# Shaping an antibody interface with a NUDIX hydrolase

The starting design is an antibody Fv modelled against a NUDIX hydrolase from Rhodospirillales.

Target sequence: MLRPRPVEQSCVVPYRMTETGMEFALITSRNTGRWIVPKGTVEPNMTPAASAAKEALEEAGLLGETGTEPLGEYFYSKFGRVYRVEIYPLLVTRELDDWDEKRFRKREWVGAADALFRITETLVQDAIRLLAETDGHIASPPR

Starting design: VH: QVQLVQSGAEVKKPGESVKVSCKASGYTFTSAAIHWVRQAPGQGLEWMGWIITSNGNPQYNEKFKGRVTITADKSTSTAYMELSSLRSEDTAVYYCARGELTLKYWGQGTTVTVSS VL: DIQMTQSPSSLSASVGDRVTITCKASQNINSFLAWYQQKPGKAPKLLISSASRLRSGVPSRFSGSGSGTDFTLTISSLQPEDFATYFCQQFRTPPLTFGQGTKVEIK

Predicted complex (target, then binder):
């Protein structure tokens, strides 16, 4: 049997709690400047959650607690290949002033409504809704 | 402490416009969206649209697009809804509400009566 | 647009009765559904978010359940202050849409 396997990717939805409510960190894509979440191909010998946390550090300068359970997944096609993206929560505990891709990407903290306005992927939007609804009390809440 | 206080009742004729204000207090105005919802006498609730107060971007229910304008003034912590080309079926109570996803805090409502 | 259909449109009940109101979405909304209570002349009041999360200060006799397209609000023992109109509302996809309402009246 041929087993058509998608390219495995993972992303995080980075969030924090503030006195005025929950905020989400978004970044711009390098090519088009669209607002997105940190995402990348799952590295060999790395869990999808750990790989997504690595992307958050490299693309957005964000560190924190990455959930172990995905909030959802979605598929897309590009260059004749199918990609599967798992979505993980990231409770941000540290925001770096300098990071690998700072020169190529903007980073901005926004409320849930603004994040939903900017993000176009429905399943990422659902993850944002879930986090905002539960105040982040899902896989790995802050201590 | 979150409070939304709306402008007073309006009586209008068909073809006129109405602008309802919604003054917010008790929270940071730019931290949440303001929604507008109306209710005709004896009828259900109808979402008209919202505005992201941090950047002023509105989104409208297509039913009202072309007739409704939603704005926000950060300096006064006030949102506005203007409905133009009024018809008798626009007679309703108009509410503003604060929320990102669900409507936790509601204004007292503004009755708009459109009589021919 | 996602249509929200409530059942029944009205009901009569006595104090102490168990009341069940249903809400159906025209397409999957996961658990992104809220319930509101409205008394005459007043703004709606949020009771339940995310299908089943009771808002702080709402009595525990109120509960919600469901996911996908079928949702239920239950009042386990109806009290005099519960005679009101109840609305469901989806918040997955704009435009935000409400059910037509269920009026709960004294028998």
């Amino acid at each position: 049997m041929l087993r058509p396997r998608p390219v495995e990717q993972s992303c995080v939805v980075p969030y924090r709690m503030t006195e005025t409510g929950m905020e989400f960190a978004l970044i711009t894509s390098r090519n088009t400047g669209r607002w997105i979440v940190p995402k990348g191909t799952v590295e060999p010998n790395m869990t999808p959650a750990a790989s997504a946390a690595k992307e958050a550090l490299e693309e957005a300068g964000l560190l924190g607690e990455t959930g172990t359970e995905p909030l959802g997944e979605y598929f897309y096609s590009k260059f004749g290949r199918v990609y599967r993206v798992e979505i993980y929560p990231l409770l941000v505990t540290r925001e770096l002033d300098d990071w690998d891709e700072k020169r190529f990407r903007k980073r901005e903290w926004v409320g849930a409504a603004d994040a939903l306005f900017r993000i176009t992927e429905t399943l990422v939007q659902d993850a944002i809704r879930l986090l905002a609804e539960t105040d982040g009390h899902i896989a790995s809440p802050p201590r | 402490q979150v409070q939304l206080v709306q402008s007073g009742a309006e009586v209008k004729k068909p073809g006129e416009s109405v602008k309802v204000s919604c003054k917010a207090s008790g929270y940071t105005f730019t931290s949440a969206a303001i929604h507008w919802v109306r209710q005709a006498p004896g009828q259900g609730l109808e979402w008209m649209g919202w505005i992201i107060t941090s950047n002023g971007n509105p989104q409208y229910n297509e039913k009202f697009k072309g007739r409704v304008t939603i704005t926000a003034d950060k300096s006064t912590s006030t949102a506005y809804m203007e409905l133009s080309s009024l018809r008798s079926e626009d007679t309703a109570v108009y509410y503003c509400a604060r929320g990102e996803l669900t409507l936790k805090y509601w204004g007292q409502g503004t009755t708009v009566t459109v009589s021919s | 647009d996602i249509q929200m259909t409530q059942s029944p449109s009205s009901l009569s009940a006595s104090v102490g009765d168990r009341v069940t109101i249903t809400c159906k979405a025209s397409q999957n909304i996961n658990s992104f559904l809220a319930w509101y209570q409205q008394k005459p002349g007043k703004a709606p009041k949020l009771l339940i978010s995310s299908a089943s999360r009771l808002r702080s200060g709402v009595p525990s006799r109120f509960s919600g359940s469901g996911s996908g397209t079928d949702f239920t609000l239950t009042i386990s023992s109806l009290q005099p202050e519960d005679f009101a109109t109840y609305f469901c509302q989806q918040f997955r996809t704009p435009p935000l849409t409400f059910g037509q309402g269920t009026k709960v009246e004294i028998k």

Residues are numbered sequentially along each chain, not by an antibody convention. The structures and binding outcomes here are all predicted computationally and have not been measured.

The Fv sits across two helical stretches of the target. The heavy chain covers target A112, A113, D114 and F117, touches R129 and reaches loop residue T20. The light chain faces the target's charged residues D126, R129 and E133. Each mutant is built from and compared with the reference, meaning the best design so far.

## Light-chain S49Y and R53L

Together, S49Y and R53L are strongly disfavored by the calculation. Framework S49 originally hydrogen-bonds to target E133, while R53 in CDR-L2 bonds to the E133 backbone and rests against T134. The mutant cannot be placed reliably on the target, so its contacts are unknown and neither mutation can be singled out.

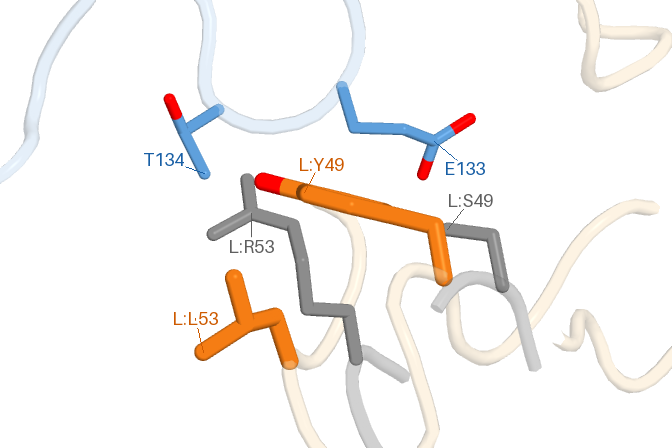
Light-chain S49Y and R53L near target E133 and T134, with old side chains in gray, new ones in orange and target residues in blue. Only one of the repeated predictions is pictured each time, with dashes for its possible hydrogen bonds; the text follows the consensus of the predictions, so the two can differ.

## Heavy-chain A32K

The A32K mutant is predicted to bind far better. Alanine at this CDR-H1 position makes no consistent contact, whereas lysine hydrogen-bonds to the backbone of target T20. Its long side chain probably supplies the reach needed to anchor that loop. This mutant becomes the reference.

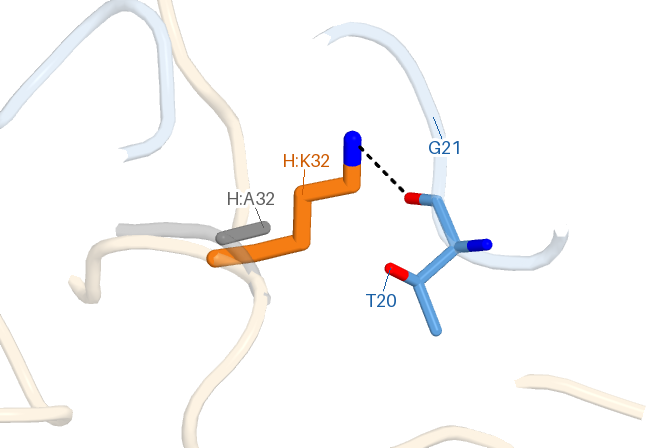
Heavy-chain A32K beside target T20 and G21.

## Heavy-chain N55V

N55V in CDR-H2 is disfavored by the calculation. Asparagine hydrogen-bonds to target D114, but valine has no side-chain donor and finds no lasting contact. Heavy-chain E100 also loses its packing against target A113. The acidic D114 appears to prefer a polar partner.

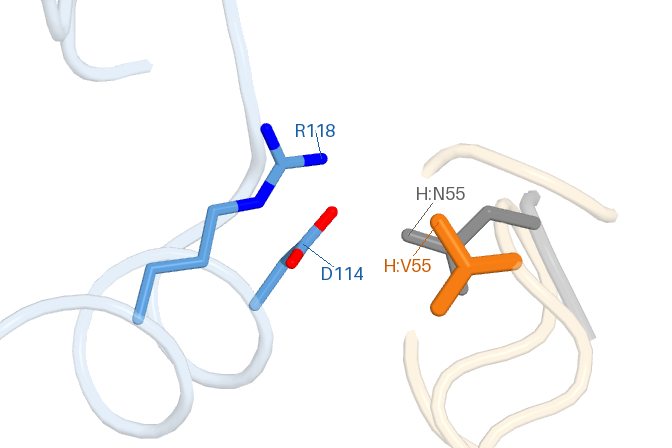
Heavy-chain N55V with target D114 and R118.

## Light-chain S50N

S50N in CDR-L2 leaves predicted binding about the same. The serine's hydrogen bond to target E133 gives way to packing by asparagine, and light-chain F32 gains contact with target L130. These changes may offset each other, and the reference stands.

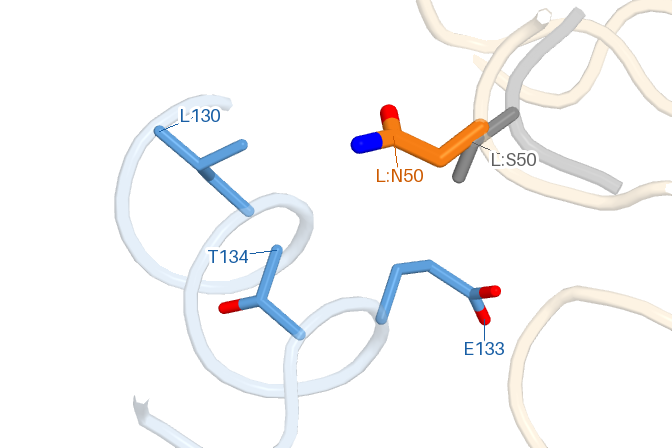
Light-chain S50N near target L130, E133 and T134.

## Light-chain S49L and S50R

With S49L and S50R, the design is predicted to bind worse. Both serines hydrogen-bond to target E133. Their replacements only lean against it, and the arginine also touches L130 but forms no salt bridge. Added bulk seems a poor exchange for two hydroxyls around a carboxylate.

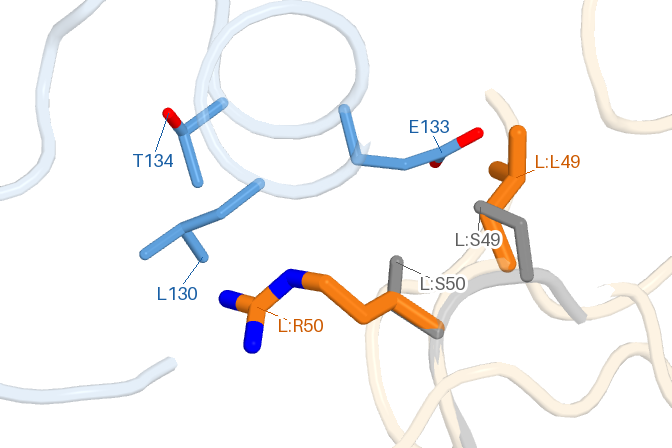
Light-chain S49L and S50R with target L130, E133 and T134.

## Light-chain T93D

T93D in CDR-L3 is heavily disfavored by the calculation. Both side chains merely graze target R129, so direct contacts explain little. Elsewhere, target E133 trades its hydrogen bond with light-chain S49 for one with heavy-chain T102, and heavy-chain E100 loses packing against target A113. Extra negative charge may unsettle the fit to this largely acidic surface.

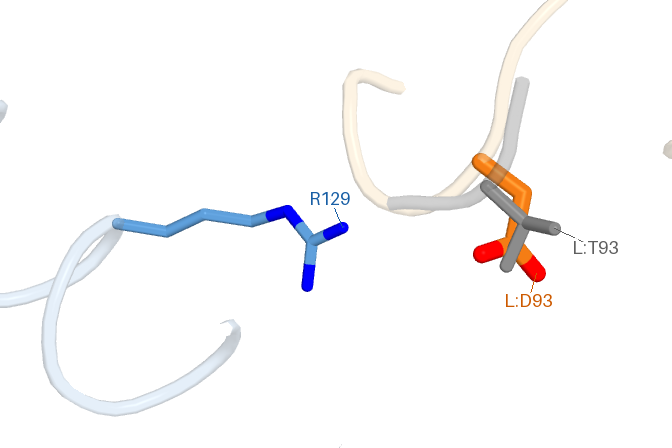
Light-chain T93D beside target R129.

## Light-chain F91S and T93N

Combining F91S and T93N in CDR-L3 gives much worse predicted binding. F91 lies against target E133 and bonds through its backbone to R129. Serine replaces both contacts with a hydrogen bond to E133, while N93 has no steady partner. E133 also loses contacts with heavy-chain L101 and light-chain S49 and R53. The aromatic ring may organize this region, but its role cannot be separated from the effect of T93N.

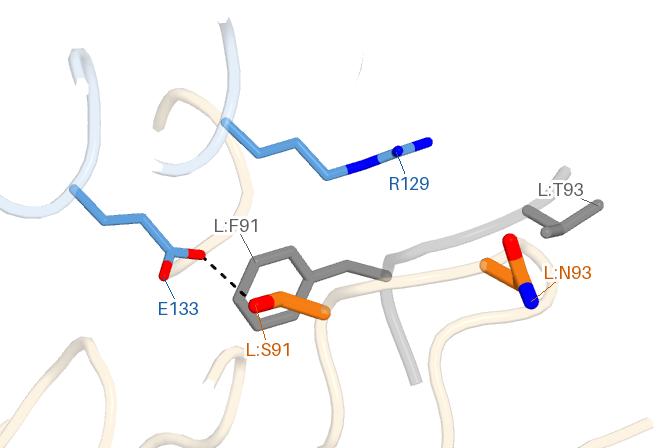
Light-chain F91S and T93N with target R129 and E133.

## Heavy-chain L103A

L103A in CDR-H3 is essentially neutral in the calculation. Neither residue consistently touches the target. Heavy-chain E100 loses packing against target A112 and A113 and its bond to the A113 backbone, and the contacts do not explain why this costs so little. The reference keeps leucine.

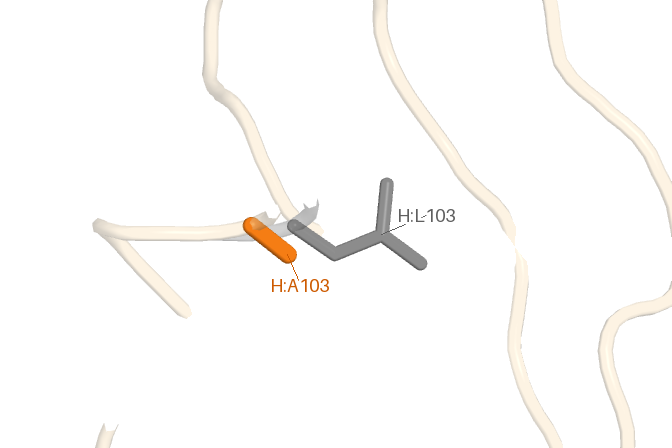
Heavy-chain L103A, with no target residue close enough to draw.

## Light-chain S50N and L96F

The pair S50N and L96F is favored by the calculation. As before, N50 replaces a hydrogen bond to target E133 with packing, and light-chain F32 meets target L130. Since S50N alone is neutral, the gain points to L96F, by itself or in combination. Neither residue at this CDR-L3 position holds a target contact in this comparison, so the effect may be indirect. Both mutations join A32K in the reference.

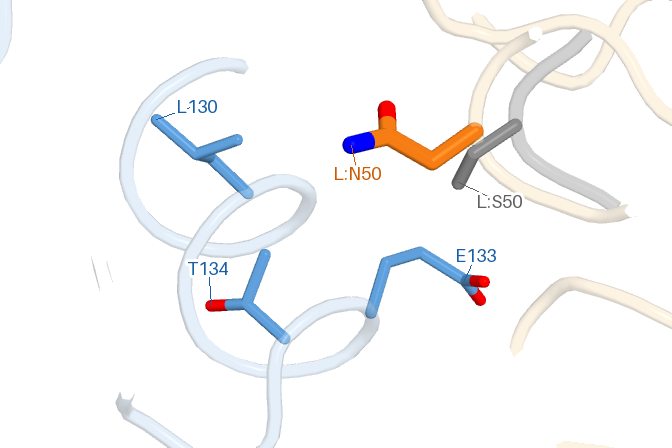
Light-chain S50N alongside target L130, E133 and T134.

## Heavy-chain W50L

The W50L mutant is predicted to bind better. Tryptophan in CDR-H2 rests on target A113, whereas leucine meets F117. That target ring also gains heavy-chain Q59 and light-chain P94 as neighbors while losing heavy-chain N57, and light-chain R92 settles against target R129. The smaller hydrophobic side chain plausibly lets both chains close around F117. W50L is carried forward.

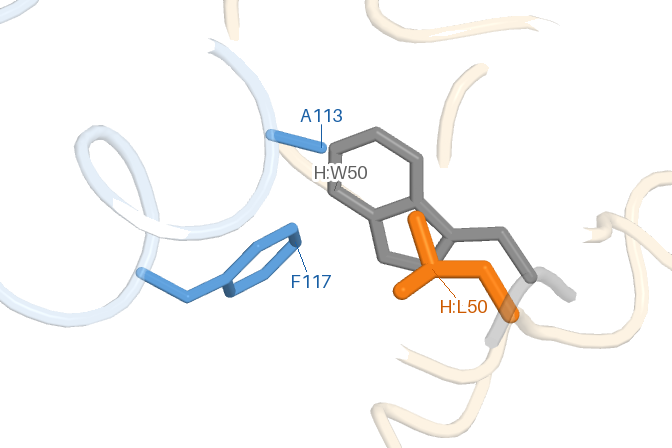
Heavy-chain W50L with target A113 and F117.

## Heavy-chain N55W and light-chain R92F

Pairing heavy-chain N55W with light-chain R92F gives a mutant that the calculation strongly disfavors. W55 lies against target R118 instead of bonding to D114. F92 keeps the backbone hydrogen bond to target R129 but gives up the salt bridge to D126. Heavy-chain K32 and E100 also lose their bonds to target T20 and A113, respectively. New contacts elsewhere apparently fail to repay these polar losses, though each mutation's share is unknown.

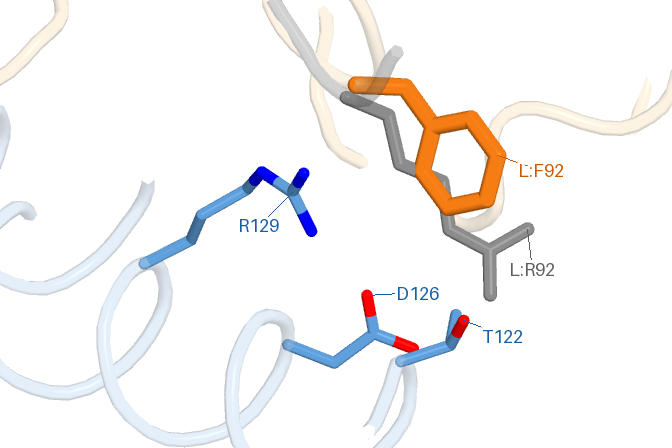
Light-chain R92F near target T122, D126 and R129.

## Heavy-chain E100T

E100T in CDR-H3 worsens predicted binding. Glutamate hydrogen-bonds to the backbone of target A112 and A113 at the start of a helix, where free amide groups suit a carboxylate. Threonine preserves the packing but not the bonds, probably because it is shorter and uncharged. The bond from heavy-chain K32 to target T20 also disappears.

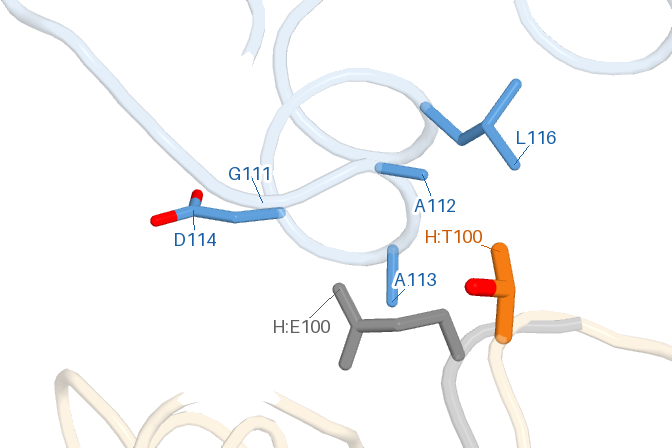
Heavy-chain E100T with target G111, A112, A113, D114 and L116.

## Heavy-chain T28V and L101M

T28V with L101M makes little difference to predicted binding. In CDR-H1, valine sits against target T20, which threonine only brushes. In CDR-H3, methionine keeps leucine's contacts with target R129 and E133 and adds L116 and A132. Broader contact does not guarantee a gain, and neither mutation is kept.

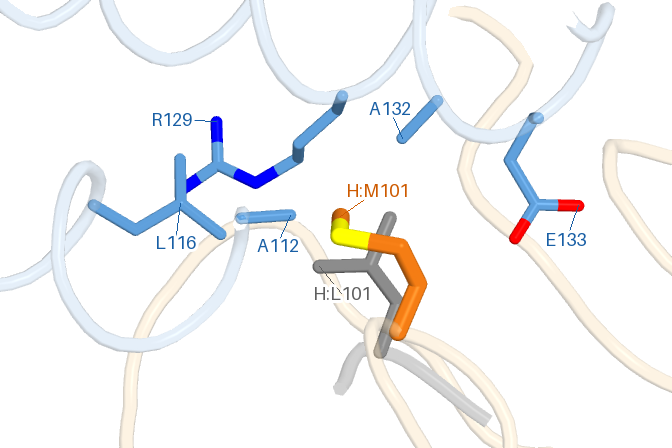
Heavy-chain L101M among target A112, L116, R129, A132 and E133.

## Heavy-chain A33L

The A33L mutant is predicted to bind far worse. Alanine in CDR-H1 just skims target A113, while leucine presses against it. Heavy-chain I52 and E100 lose their own packing there, and heavy-chain N55 loses its bond to target D114. The larger side chain seems to crowd out its neighbors.

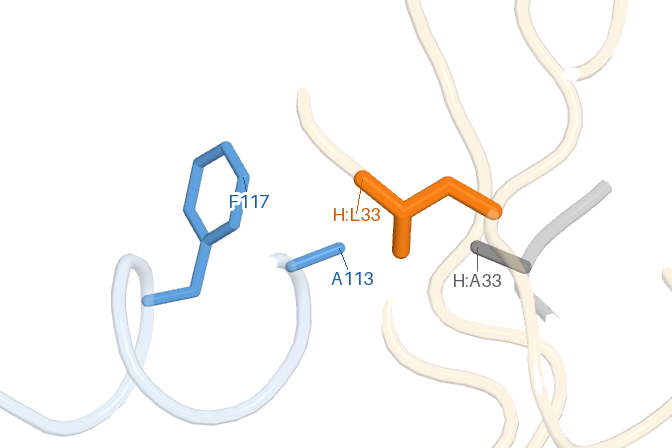
Heavy-chain A33L beside target A113 and F117.

## Heavy-chain A33G and light-chain S49A

Heavy-chain A33G with light-chain S49A is disfavored by the calculation. Glycine gives up the faint contact with target A113, and A49, lacking a hydroxyl, grazes target E133 without bonding to it. Either loss could matter, as could glycine's flexibility.

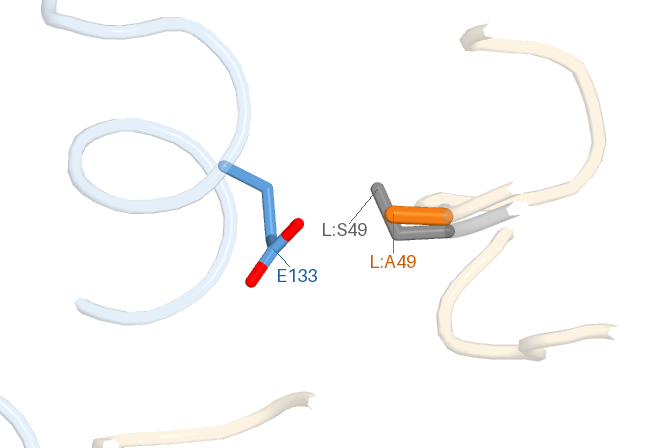
Light-chain S49A next to target E133.

## Heavy-chain I52E

With I52E in CDR-H2, predicted binding is much worse. Isoleucine fits against target A113 and D114, whereas glutamate leaves A113 and puts a negative charge beside D114. Repulsion probably drives the accompanying rearrangement: heavy-chain S54 replaces N55 as the hydrogen-bond partner of D114, and heavy-chain E100 loses its bond to the A113 backbone.

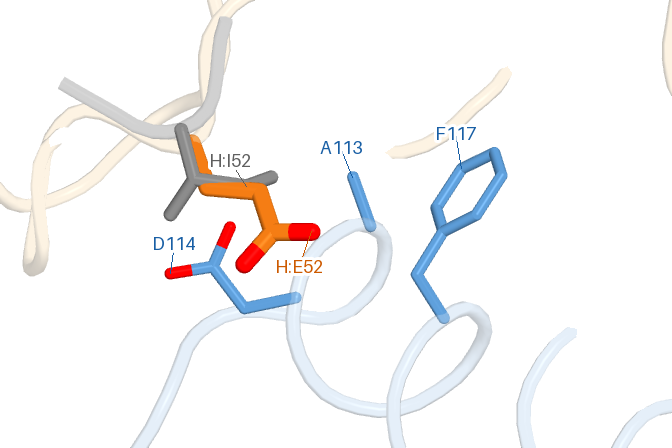
Heavy-chain I52E with target A113, D114 and F117.

## Light-chain N30E

N30E in CDR-L1 is roughly neutral in the calculation. Asparagine hydrogen-bonds to target D126, while glutamate places a like charge nearby. The contacts do not explain this tolerance, although water might screen the repulsion. The reference keeps asparagine.

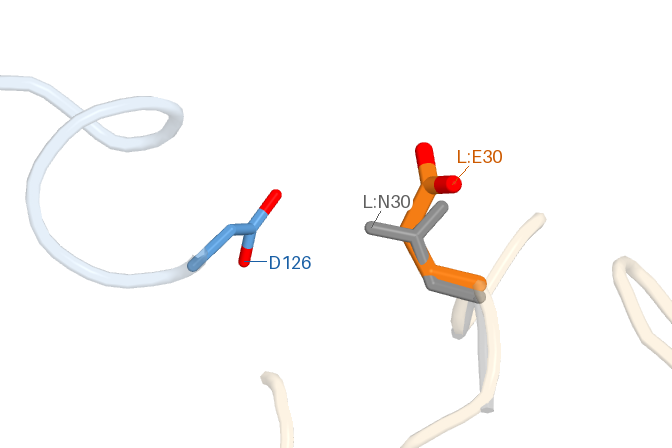
Light-chain N30E beside target D126.

## The resulting design

The best design carries heavy-chain A32K and W50L with light-chain S50N and L96F. It is predicted to bind far better than the starting design, and its interface is modelled with confidence.

Its sequence: VH: QVQLVQSGAEVKKPGESVKVSCKASGYTFTSKAIHWVRQAPGQGLEWMGLIITSNGNPQYNEKFKGRVTITADKSTSTAYMELSSLRSEDTAVYYCARGELTLKYWGQGTTVTVSS VL: DIQMTQSPSSLSASVGDRVTITCKASQNINSFLAWYQQKPGKAPKLLISNASRLRSGVPSRFSGSGSGTDFTLTISSLQPEDFATYFCQQFRTPPFTFGQGTKVEIK

In this model, light-chain F96 joins the group around target F117, and light-chain R53 forms a salt bridge with target D135.

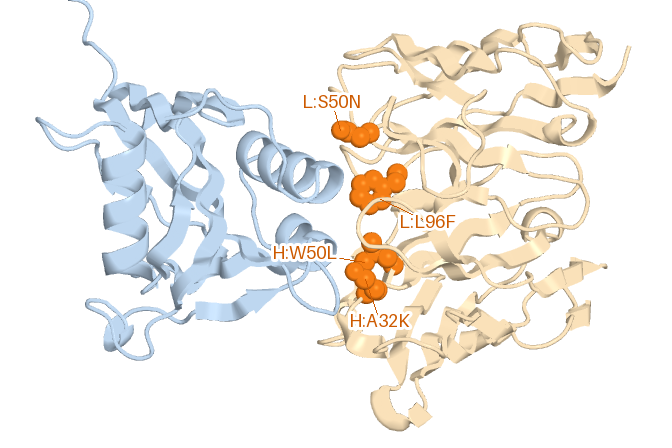
The whole complex, with the target in pale blue, the binder in pale orange and side chains that differ from the start as orange spheres.

## What this target wants from a binder

On the heavy-chain side, the predictions favor well-placed polar groups: K32 reaching the target's T20 backbone, E100 capping the helix at A112 and A113, and N55 bonding to D114. They also favor moderately sized hydrophobic residues at heavy-chain 50 and 52. Target F117 is then surrounded by heavy-chain L50 and Q59 and light-chain P94 and F96.

On the light-chain side, the favored design pairs R92 with target D126, sets the rings of F32 and F91 against the charged helix, and offers target E133 hydrogen bonds from S49 and R53. This guidance is less certain, because F32 is never varied and the others change only alongside a second mutation.

The predictions argue against bulk at heavy-chain 33, acidic residues at heavy-chain 52 or light-chain 93, and nonpolar replacements for the hydrogen-bond partners of target D114 and E133. Extra packing alone brings no assured gain, especially when it displaces existing polar contacts.